Stepwise substitutions in a minibinder against a WYL domain-containing protein

The target was a WYL domain-containing protein from Alphaproteobacteria.

Target sequence: MSDPRLKLLEAIAHKKIVAASYNGATIRLAPHLLFQRHGDLFLSALNLSKNWRSEDEKQLGQFKLAGLATLELIDENFTPLPSYEAQPPRSDDVLVLGV

Starting binder sequence: DEERKRKKREEEEEELRKLLEFLRYLIEEILKNIRRILRWRRKSDDDDGRRAIRNIINSIKFLMELFMEVIEELRRARRERER

Predicted starting complex, target first:
């Protein structure tokens, strides 16, 4: 199974952390929501490799799936952010799957 | 040679079975989300319900299309090996 779409579906369904290459750096993501915008797949995820100063500063980022390389499931779970809403960011986004 | 062919067929059947089980699992997760979304939270009236139903339909449609693509890739890879 090398399809990154299937890997993200599995990660979201089981609340698993993923590793990916983004802008030349390996990052760890907690994927919350997969959605489609204008034909492109996007991921709302918490960047766990970012240096967050407090829980209140943590917020989901939006990642175009095409910009994530070498996506890999990690056998480690995450808890969704308390502020997470199971809705895409825009009204014209198409929901695929969310935690 | 006959045993090798039988083992390859069994492996392909197992891969297909795993994909179908994964699809079934995802559909169940979508159905759980239906309950959370429709159980309301804040509702407004018909508009929230129609959007939730539309989202469910779109999610299922996307998953079916994706899995058909994956199954087609599996079958194409098998034909390439048999050449």
């Amino acid at each position: 199974m090398s399809d990154p779409r299937l890997k993200l579906l599995e990660a979201i369904a089981h609340k698993k952390i993923v590793a990916a290459s983004y802008n030349g750096a390996t990052i760890r993501l907690a994927p919350h929501l997969l959605f489609q915008r204008h034909g492109d797949l996007f991921l709302s995820a918490l960047n766990l490799s970012k240096n967050w100063r407090s829980e209140d500063e943590k917020q989901l980022g939006q990642f175009k799936l095409a910009g994530l390389a070498t996506l890999e499931l990690i056998d480690e779970n995450f808890t969704p952010l308390p502020s997470y809403e199971a809705q895409p960011p825009r009204s014209d986004d198409v929901l695929v799957l969310g935690v | 040679d006959e045993e090798r062919k039988r083992k390859k067929r069994e492996e392909e059947e197992e891969e297909l079975r795993k994909l179908l089980e994964f699809l079934r699992y995802l559909i169940e997760e979508i159905l759980k989300n239906i309950r959370r979304i429709l159980r309301w939270r804040r509702k407004s009236d018909d508009d929230d319900g129609r959007r939730a139903i539309r989202n469910i339909i779109n999610s299922i449609k996307f998953l079916m299309e994706l899995f058909m693509e994956v199954i087609e890739e599996l079958r194409r890879a098998r034909r390439e090996r048999e050449r």

All structures and effects on binding were computed predictions, presumably reasonable but never measured.

The first step combined L26Q and L66M. Binder Leu26, on the first helix, had rested against target Leu9, and Leu66, on the second, against target Arg5 and Leu6. Set against the starting design, the variant was predicted to bind far less well. It found no reliable placement, perhaps partly because polar glutamine suited a leucine neighbor poorly. The starting design remained the parent, the best so far and the basis for further substitutions.

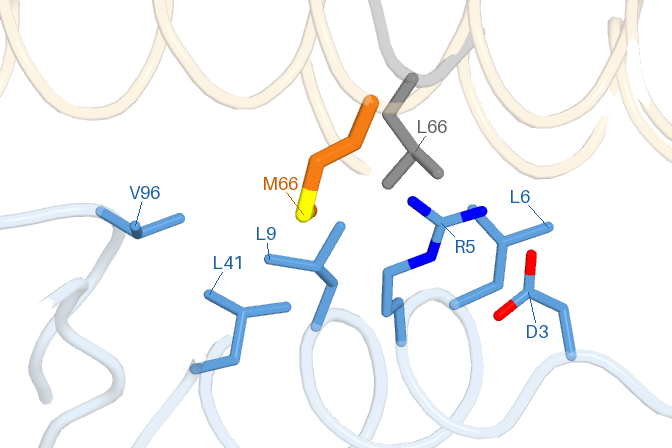
L66M near target Arg5, Leu6 and Leu9, with the old side chain gray, the new one orange and target residues blue. These views use one predicted model apiece and draw its polar contacts as dashes; the description keeps to bonds found in a majority of the models.

Step 2 made E29F, R36F and S59W. Of these binder positions, only Ser59 had made steady contact, hydrogen bonding to the target backbone at Leu95 and Val96. Judged against the parent, the set conferred greatly diminished predicted binding. No dependable pose emerged, and tryptophan may have been too bulky so close to a target strand.

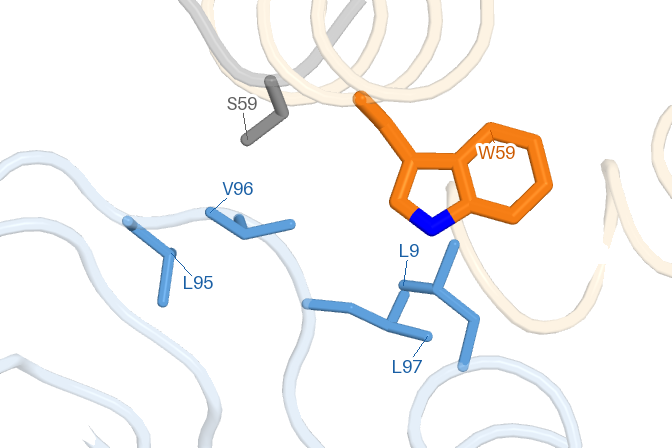
S59W beside target Leu95, Val96 and Leu97.

Step 3 paired E29R with N58D. Binder Glu29 had lacked a steady partner, while Asn58 had lain against target Val94. For this variant, predicted binding improved, and it became the parent. The binder shifted, and its Arg29 hydrogen bonded to the backbone of target Ala13 and Gly98 while leaning on Ala13 and Leu97. Binder Asp58 only grazed Val94, but Arg36 and Trp40 reached the target loop spanning Ala86 to Pro88. Arginine's reach and hydrogen bond donors plausibly helped, though neither substitution was tested alone.

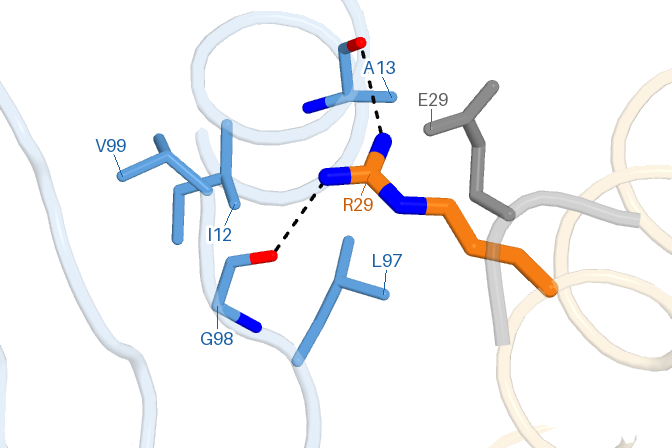
E29R among target Ala13, Leu97 and Gly98.

Step 4 introduced R29Q, L63I and F67L, replacing that arginine and two binder residues that had touched target Leu9 and Leu6, respectively. The combination was worth a look because it impaired predicted binding. Binder Gln29 still met target Ala13 but made neither backbone hydrogen bond, and Ile63 and Leu67 had no steady partners. Reduced reach at several positions was a likely cause.

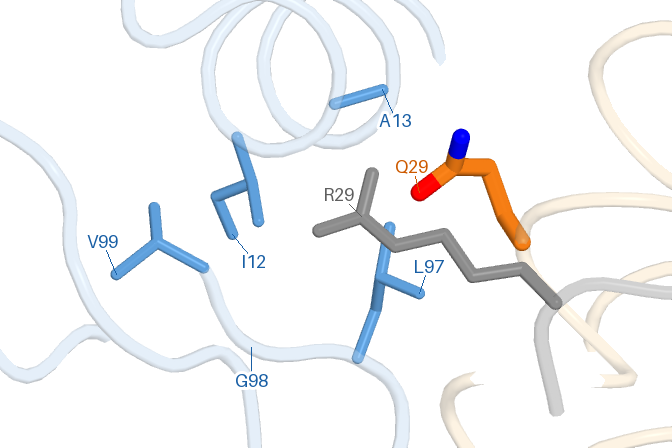
R29Q near target Ala13, Leu97 and Gly98.

Step 5 made R29K, S59E and F62L. Binder Arg29 and Ser59 had bonded to target backbone, and Phe62 had nestled against target Arg5, Leu41 and Val96. Compared with the parent, the variant's modelled binding was far inferior. It could not be placed reliably, possibly because glutamate brought bulk and charge into the serine's close quarters.

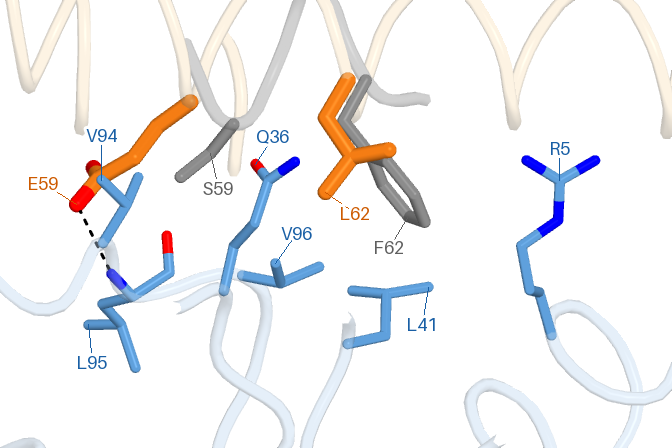
F62L and S59E with target Arg5, Leu41, Leu95 and Val96.

Step 6 combined S44L, F62L and L63F. Besides Phe62, this changed binder Ser44, a loop residue that had brushed target Ser91, and Leu63, which had met target Leu9. Relative to the parent, the trio conferred much weaker predicted binding. No trustworthy pose was available to explain why, though crowding by the larger binder Phe63 was one possibility.

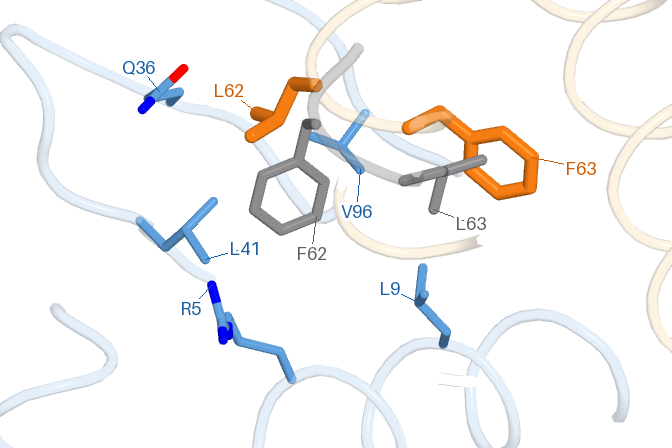
F62L and L63F near target Leu9, Leu41 and Val96.

Step 7 tried L26N, R36Y and R41H. Binder Leu26 had touched target Leu9 and Leu97, Arg36 had touched target Ala86, and Arg41 had bonded to the target backbone at Ser91 and Asp93. Predicted binding deteriorated sharply, leaving no convincing pose. As in step 1, a polar amide at binder position 26 may have been a poor match for hydrophobic neighbors.

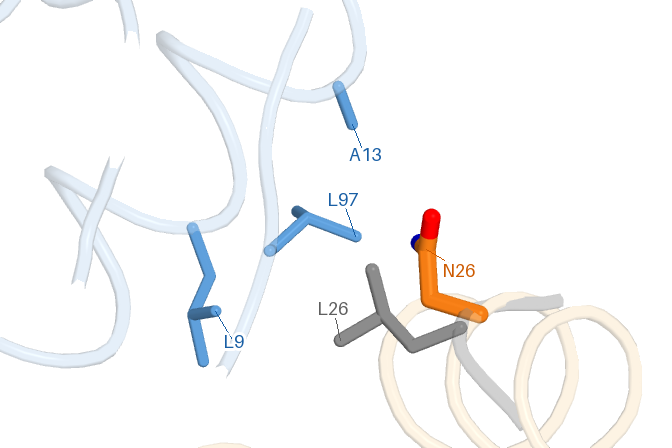
L26N laid onto the parent's pose, near target Leu9, Ala13 and Leu97.

Step 8 paired I37Y with E69D. Binder Ile37 had rested on target Leu95, and Glu69 had formed a salt bridge with target Arg5. The pair merited attention because it severely impaired computed binding. Aspartate kept the bridge, but binder Tyr37 found no steady partner, and Arg36, Trp40 and Arg41 each lost a contact with target loops. The tyrosine may have unsettled that end of the first helix.

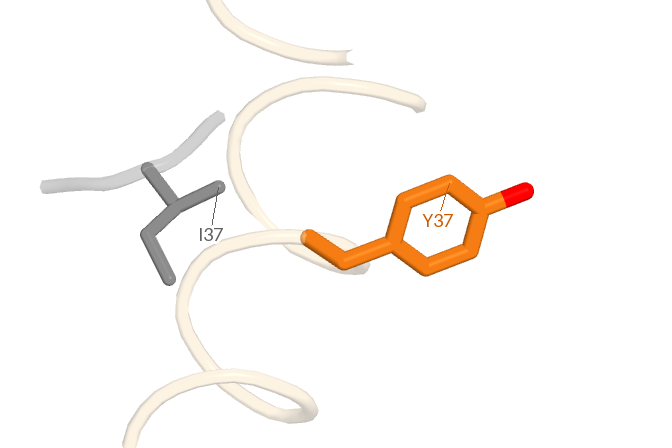
I37Y with the old binder laid onto the new pose and no target residue close enough to draw.

Step 9 made L19T and L66V. Binder Leu19 had grazed target Leu6, while Leu66 had touched both Arg5 and Leu6. Set against the parent, the variant was inferior in predicted binding. Binder Val66 kept those partners, but Thr19 had none, and Leu63 and Phe67 came away from target Leu9 and Leu6. The smaller side chains probably fitted this hydrophobic helix face less snugly.

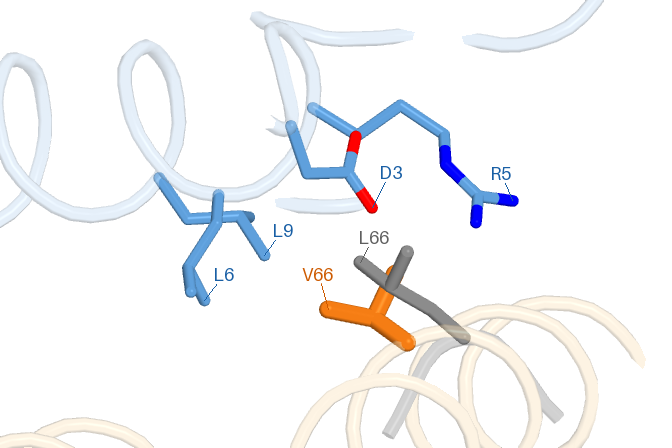
L66V beside target Asp3, Arg5, Leu6 and Leu9.

Step 10 combined F62L with V70A. Binder Phe62 had contacted target Arg5, Leu41 and Val96, and Val70 had contacted target Leu6. Judged against the parent, the pair conferred essentially no change in predicted binding and was not kept. In a shifted pose, binder Leu62 met target Gln36, Val94 and Val96, while Ala70 skimmed target Leu6 and Leu9. This tolerance suggested that F62L alone did not explain steps 5 and 6.

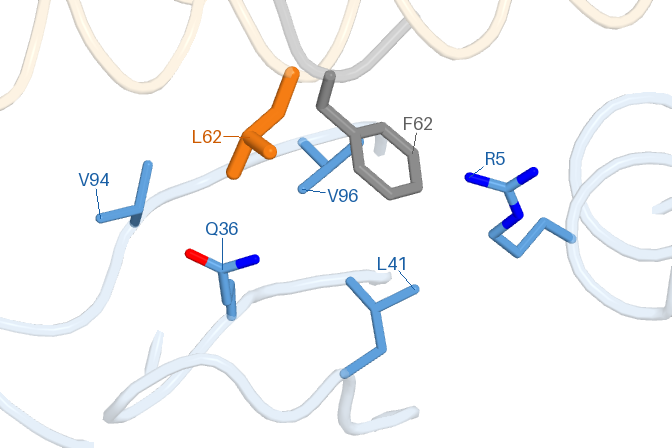
F62L among target Gln36, Leu41, Val94 and Val96.

Step 11 introduced F22Q, I30H and E69W. Binder Phe22 had covered target Leu9, Glu10 and Ala13, Ile30 had brushed target Val96, and Glu69 had paired with target Arg5. For this variant, modelled binding deteriorated greatly. No credible pose remained, perhaps because an aromatic contact and a salt bridge were removed together.

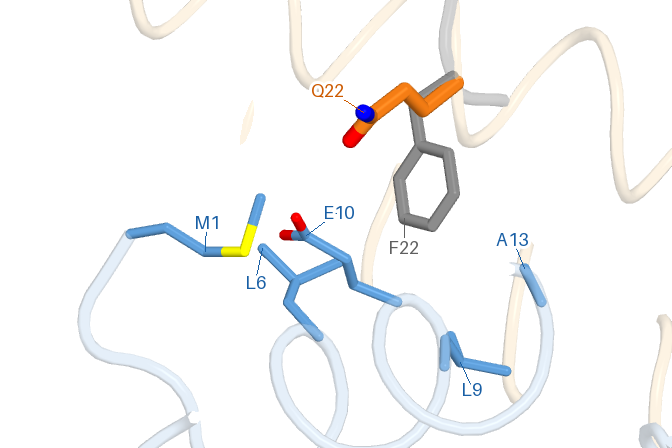
F22Q laid onto the parent's pose, near target Leu9, Glu10 and Ala13.

Step 12 made I34L, F62W and L66Y. Binder Ile34 had lacked steady contact, Phe62 had touched target Arg5, Leu41 and Val96, and Leu66 had touched target Arg5 and Leu6. The set was worth a look because it greatly improved predicted binding, and it became the parent. The pose shifted, with binder Leu34 still making no steady contact. Binder Trp62 retained target Leu41 and Val96 and added a hydrogen bond to Gln36. Binder Tyr66 lay across target Asp3, Arg5, Leu6 and Leu9, hydrogen bonding to Asp3 and the Leu6 backbone. Large rings bearing polar groups seemed to suit this mixed surface, though their separate contributions were unresolved.

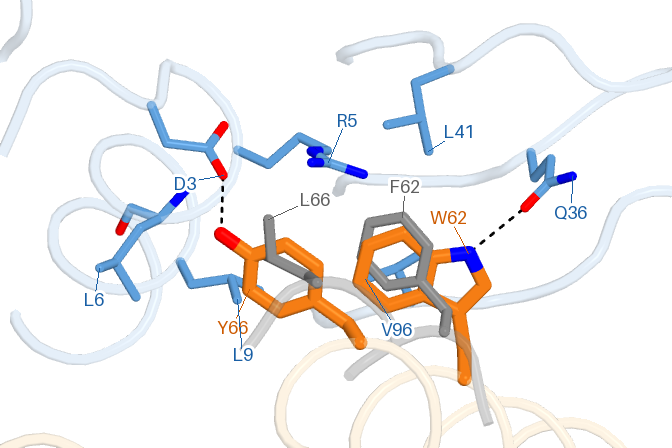
L66Y and F62W with target Asp3, Leu6, Gln36, Leu41 and Val96.

Step 13 made K7R and E21K at first-helix positions that had no steady target partners. Set against the new parent, the variant was indistinguishable in predicted binding and was not kept. Neither replacement engaged the target, which probably explained why even a charge reversal mattered little.

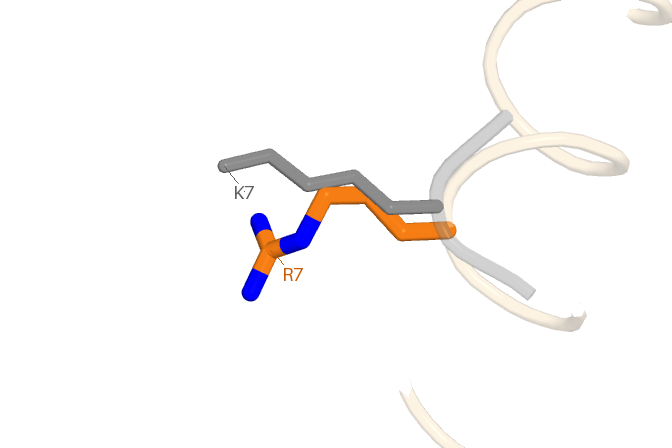
K7R, with no target residue near enough to draw.

Step 14 paired D58Y with Y66E. Binder Asp58 had rested on target Val94, and Tyr66 had spanned the patch around target Asp3 and Leu6. Judged against the parent, the pair conferred drastically diminished predicted binding, without a reliable pose. Glutamate lacked the ring and may have repelled target Asp3, although added bulk at binder position 58 could also have hurt.

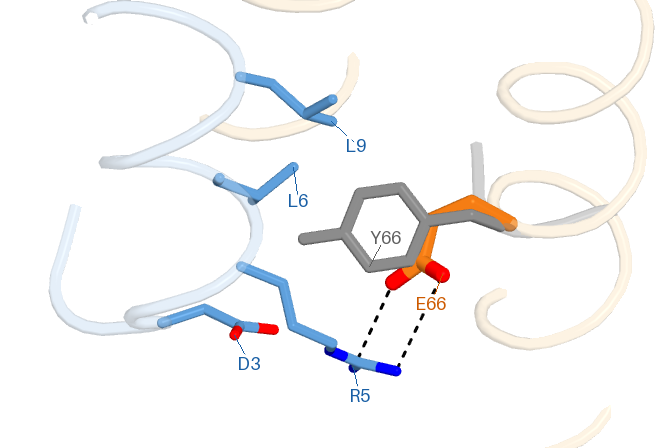
Y66E near target Asp3, Arg5, Leu6 and Leu9.

Step 15 made R36A, R41D and R76A, removing three binder arginines that had no steady target contact in this parent. Predicted binding persisted about unchanged, and the parent stayed. The replacements also lacked partners, suggesting that the earlier loop contacts of binder Arg36 and Arg41 were no longer needed.

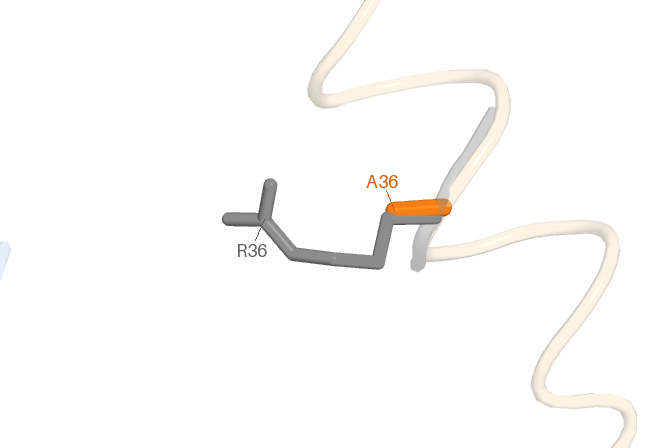
R36A, with no target residue within drawing range.

Step 16 introduced E3P, R54K and I56H, again at binder positions without steady partners. The set was notable because it hardly moved predicted binding, and it was not carried forward. Binder Lys54 bonded to the target backbone at Ser91 and Asp93, while binder Arg29 and Tyr66 lost their bonds to target backbone. Gains and losses may have cancelled.

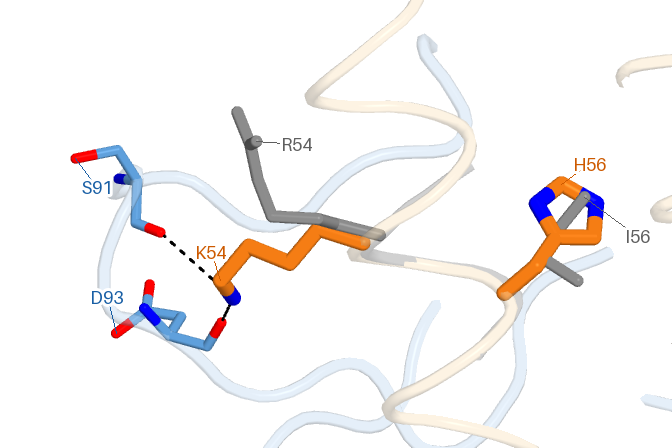
R54K and I56H with target Ser91 and Asp93.

Step 17 combined L63H and Y66Q. Binder Leu63 and Tyr66 had both touched target Leu9, with the tyrosine also covering Asp3, Arg5 and Leu6. Compared with the parent, the variant's expected binding was far inferior. It found no dependable placement, plausibly because two polar replacements covered the target's leucines poorly.

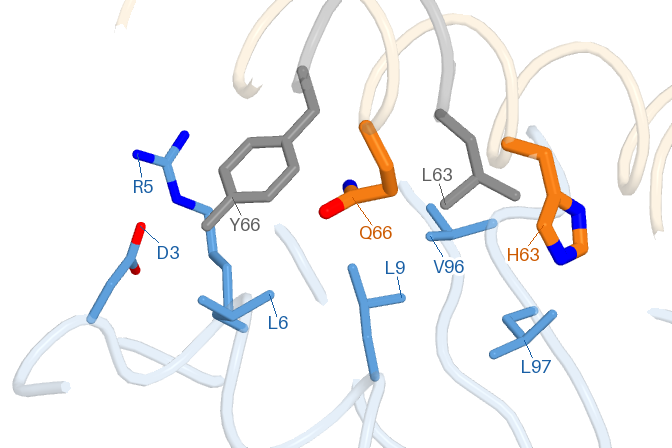
Y66Q and L63H laid onto the parent's pose, near target Asp3, Leu6, Leu9 and Val96.

Step 18 made L19Y and R51N. Binder Leu19 had touched target Leu6, and Arg51 had lain against target Gln87 and hydrogen bonded to it. Relative to the parent, the pair conferred diminished predicted binding. Binder Tyr19 still met Leu6, but Asn51 had no steady partner, and binder Arg29 and Tyr66 each lost a bond to target backbone. Asparagine was probably too short to reach the loop.

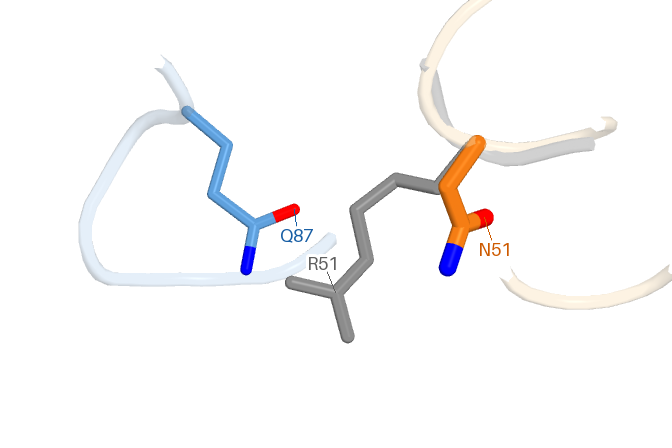
R51N with target Gln87.

Step 19 tried D48K, L63I and A77T. Of the binder residues replaced, only Leu63 had a steady partner, target Leu9. Predicted binding persisted at about the same level, so the parent stayed. Binder Ile63 merely brushed target Val96 and Leu97, and the other replacements made no steady contact. The lost leucine contact was apparently dispensable in this background.

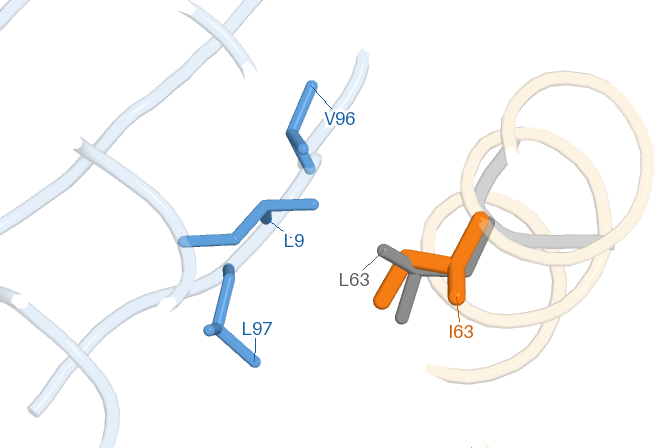
L63I near target Leu9, Val96 and Leu97.

The best design overall came from step 12. It carried E29R, I34L, N58D, F62W and L66Y and was predicted to bind far better than the start, with a confidently modelled interface.

Final binder sequence: DEERKRKKREEEEEELRKLLEFLRYLIERILKNLRRILRWRRKSDDDDGRRAIRNIIDSIKWLMEYFMEVIEELRRARRERER

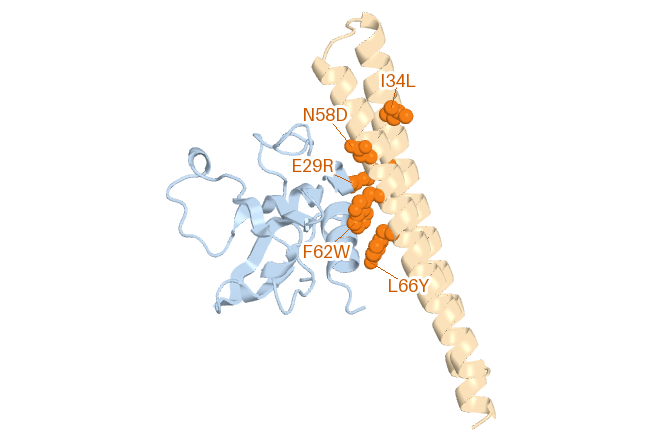
The whole final complex, with the target pale blue, the binder pale orange and side chains that differ from the start as orange spheres.

The predictions favored a binder that covered the target's helical Leu6 and Leu9 and its strand from Val94 to Leu97, with hydrogen bonds around that packing. Binder Trp62 and Tyr66 supplied both, reaching target Gln36 and Asp3. Hydrophobic binder residues at 19, 22, 26 and 63 extended the packing, supported by Tyr25, Asn55 and Asp58. A small serine at binder position 59 fitted against the strand, while long arginines at 29 and 51 reached target backbone and Gln87.

Because substitutions always came in groups, the cautions remained inferences. The predictions disfavored variants with polar residues at binder positions 22, 26 or 63, bulk or charge at 59, a short side chain at 51, or valine, glutamate or glutamine at 66. Changes confined to positions without steady target contact made little predicted difference.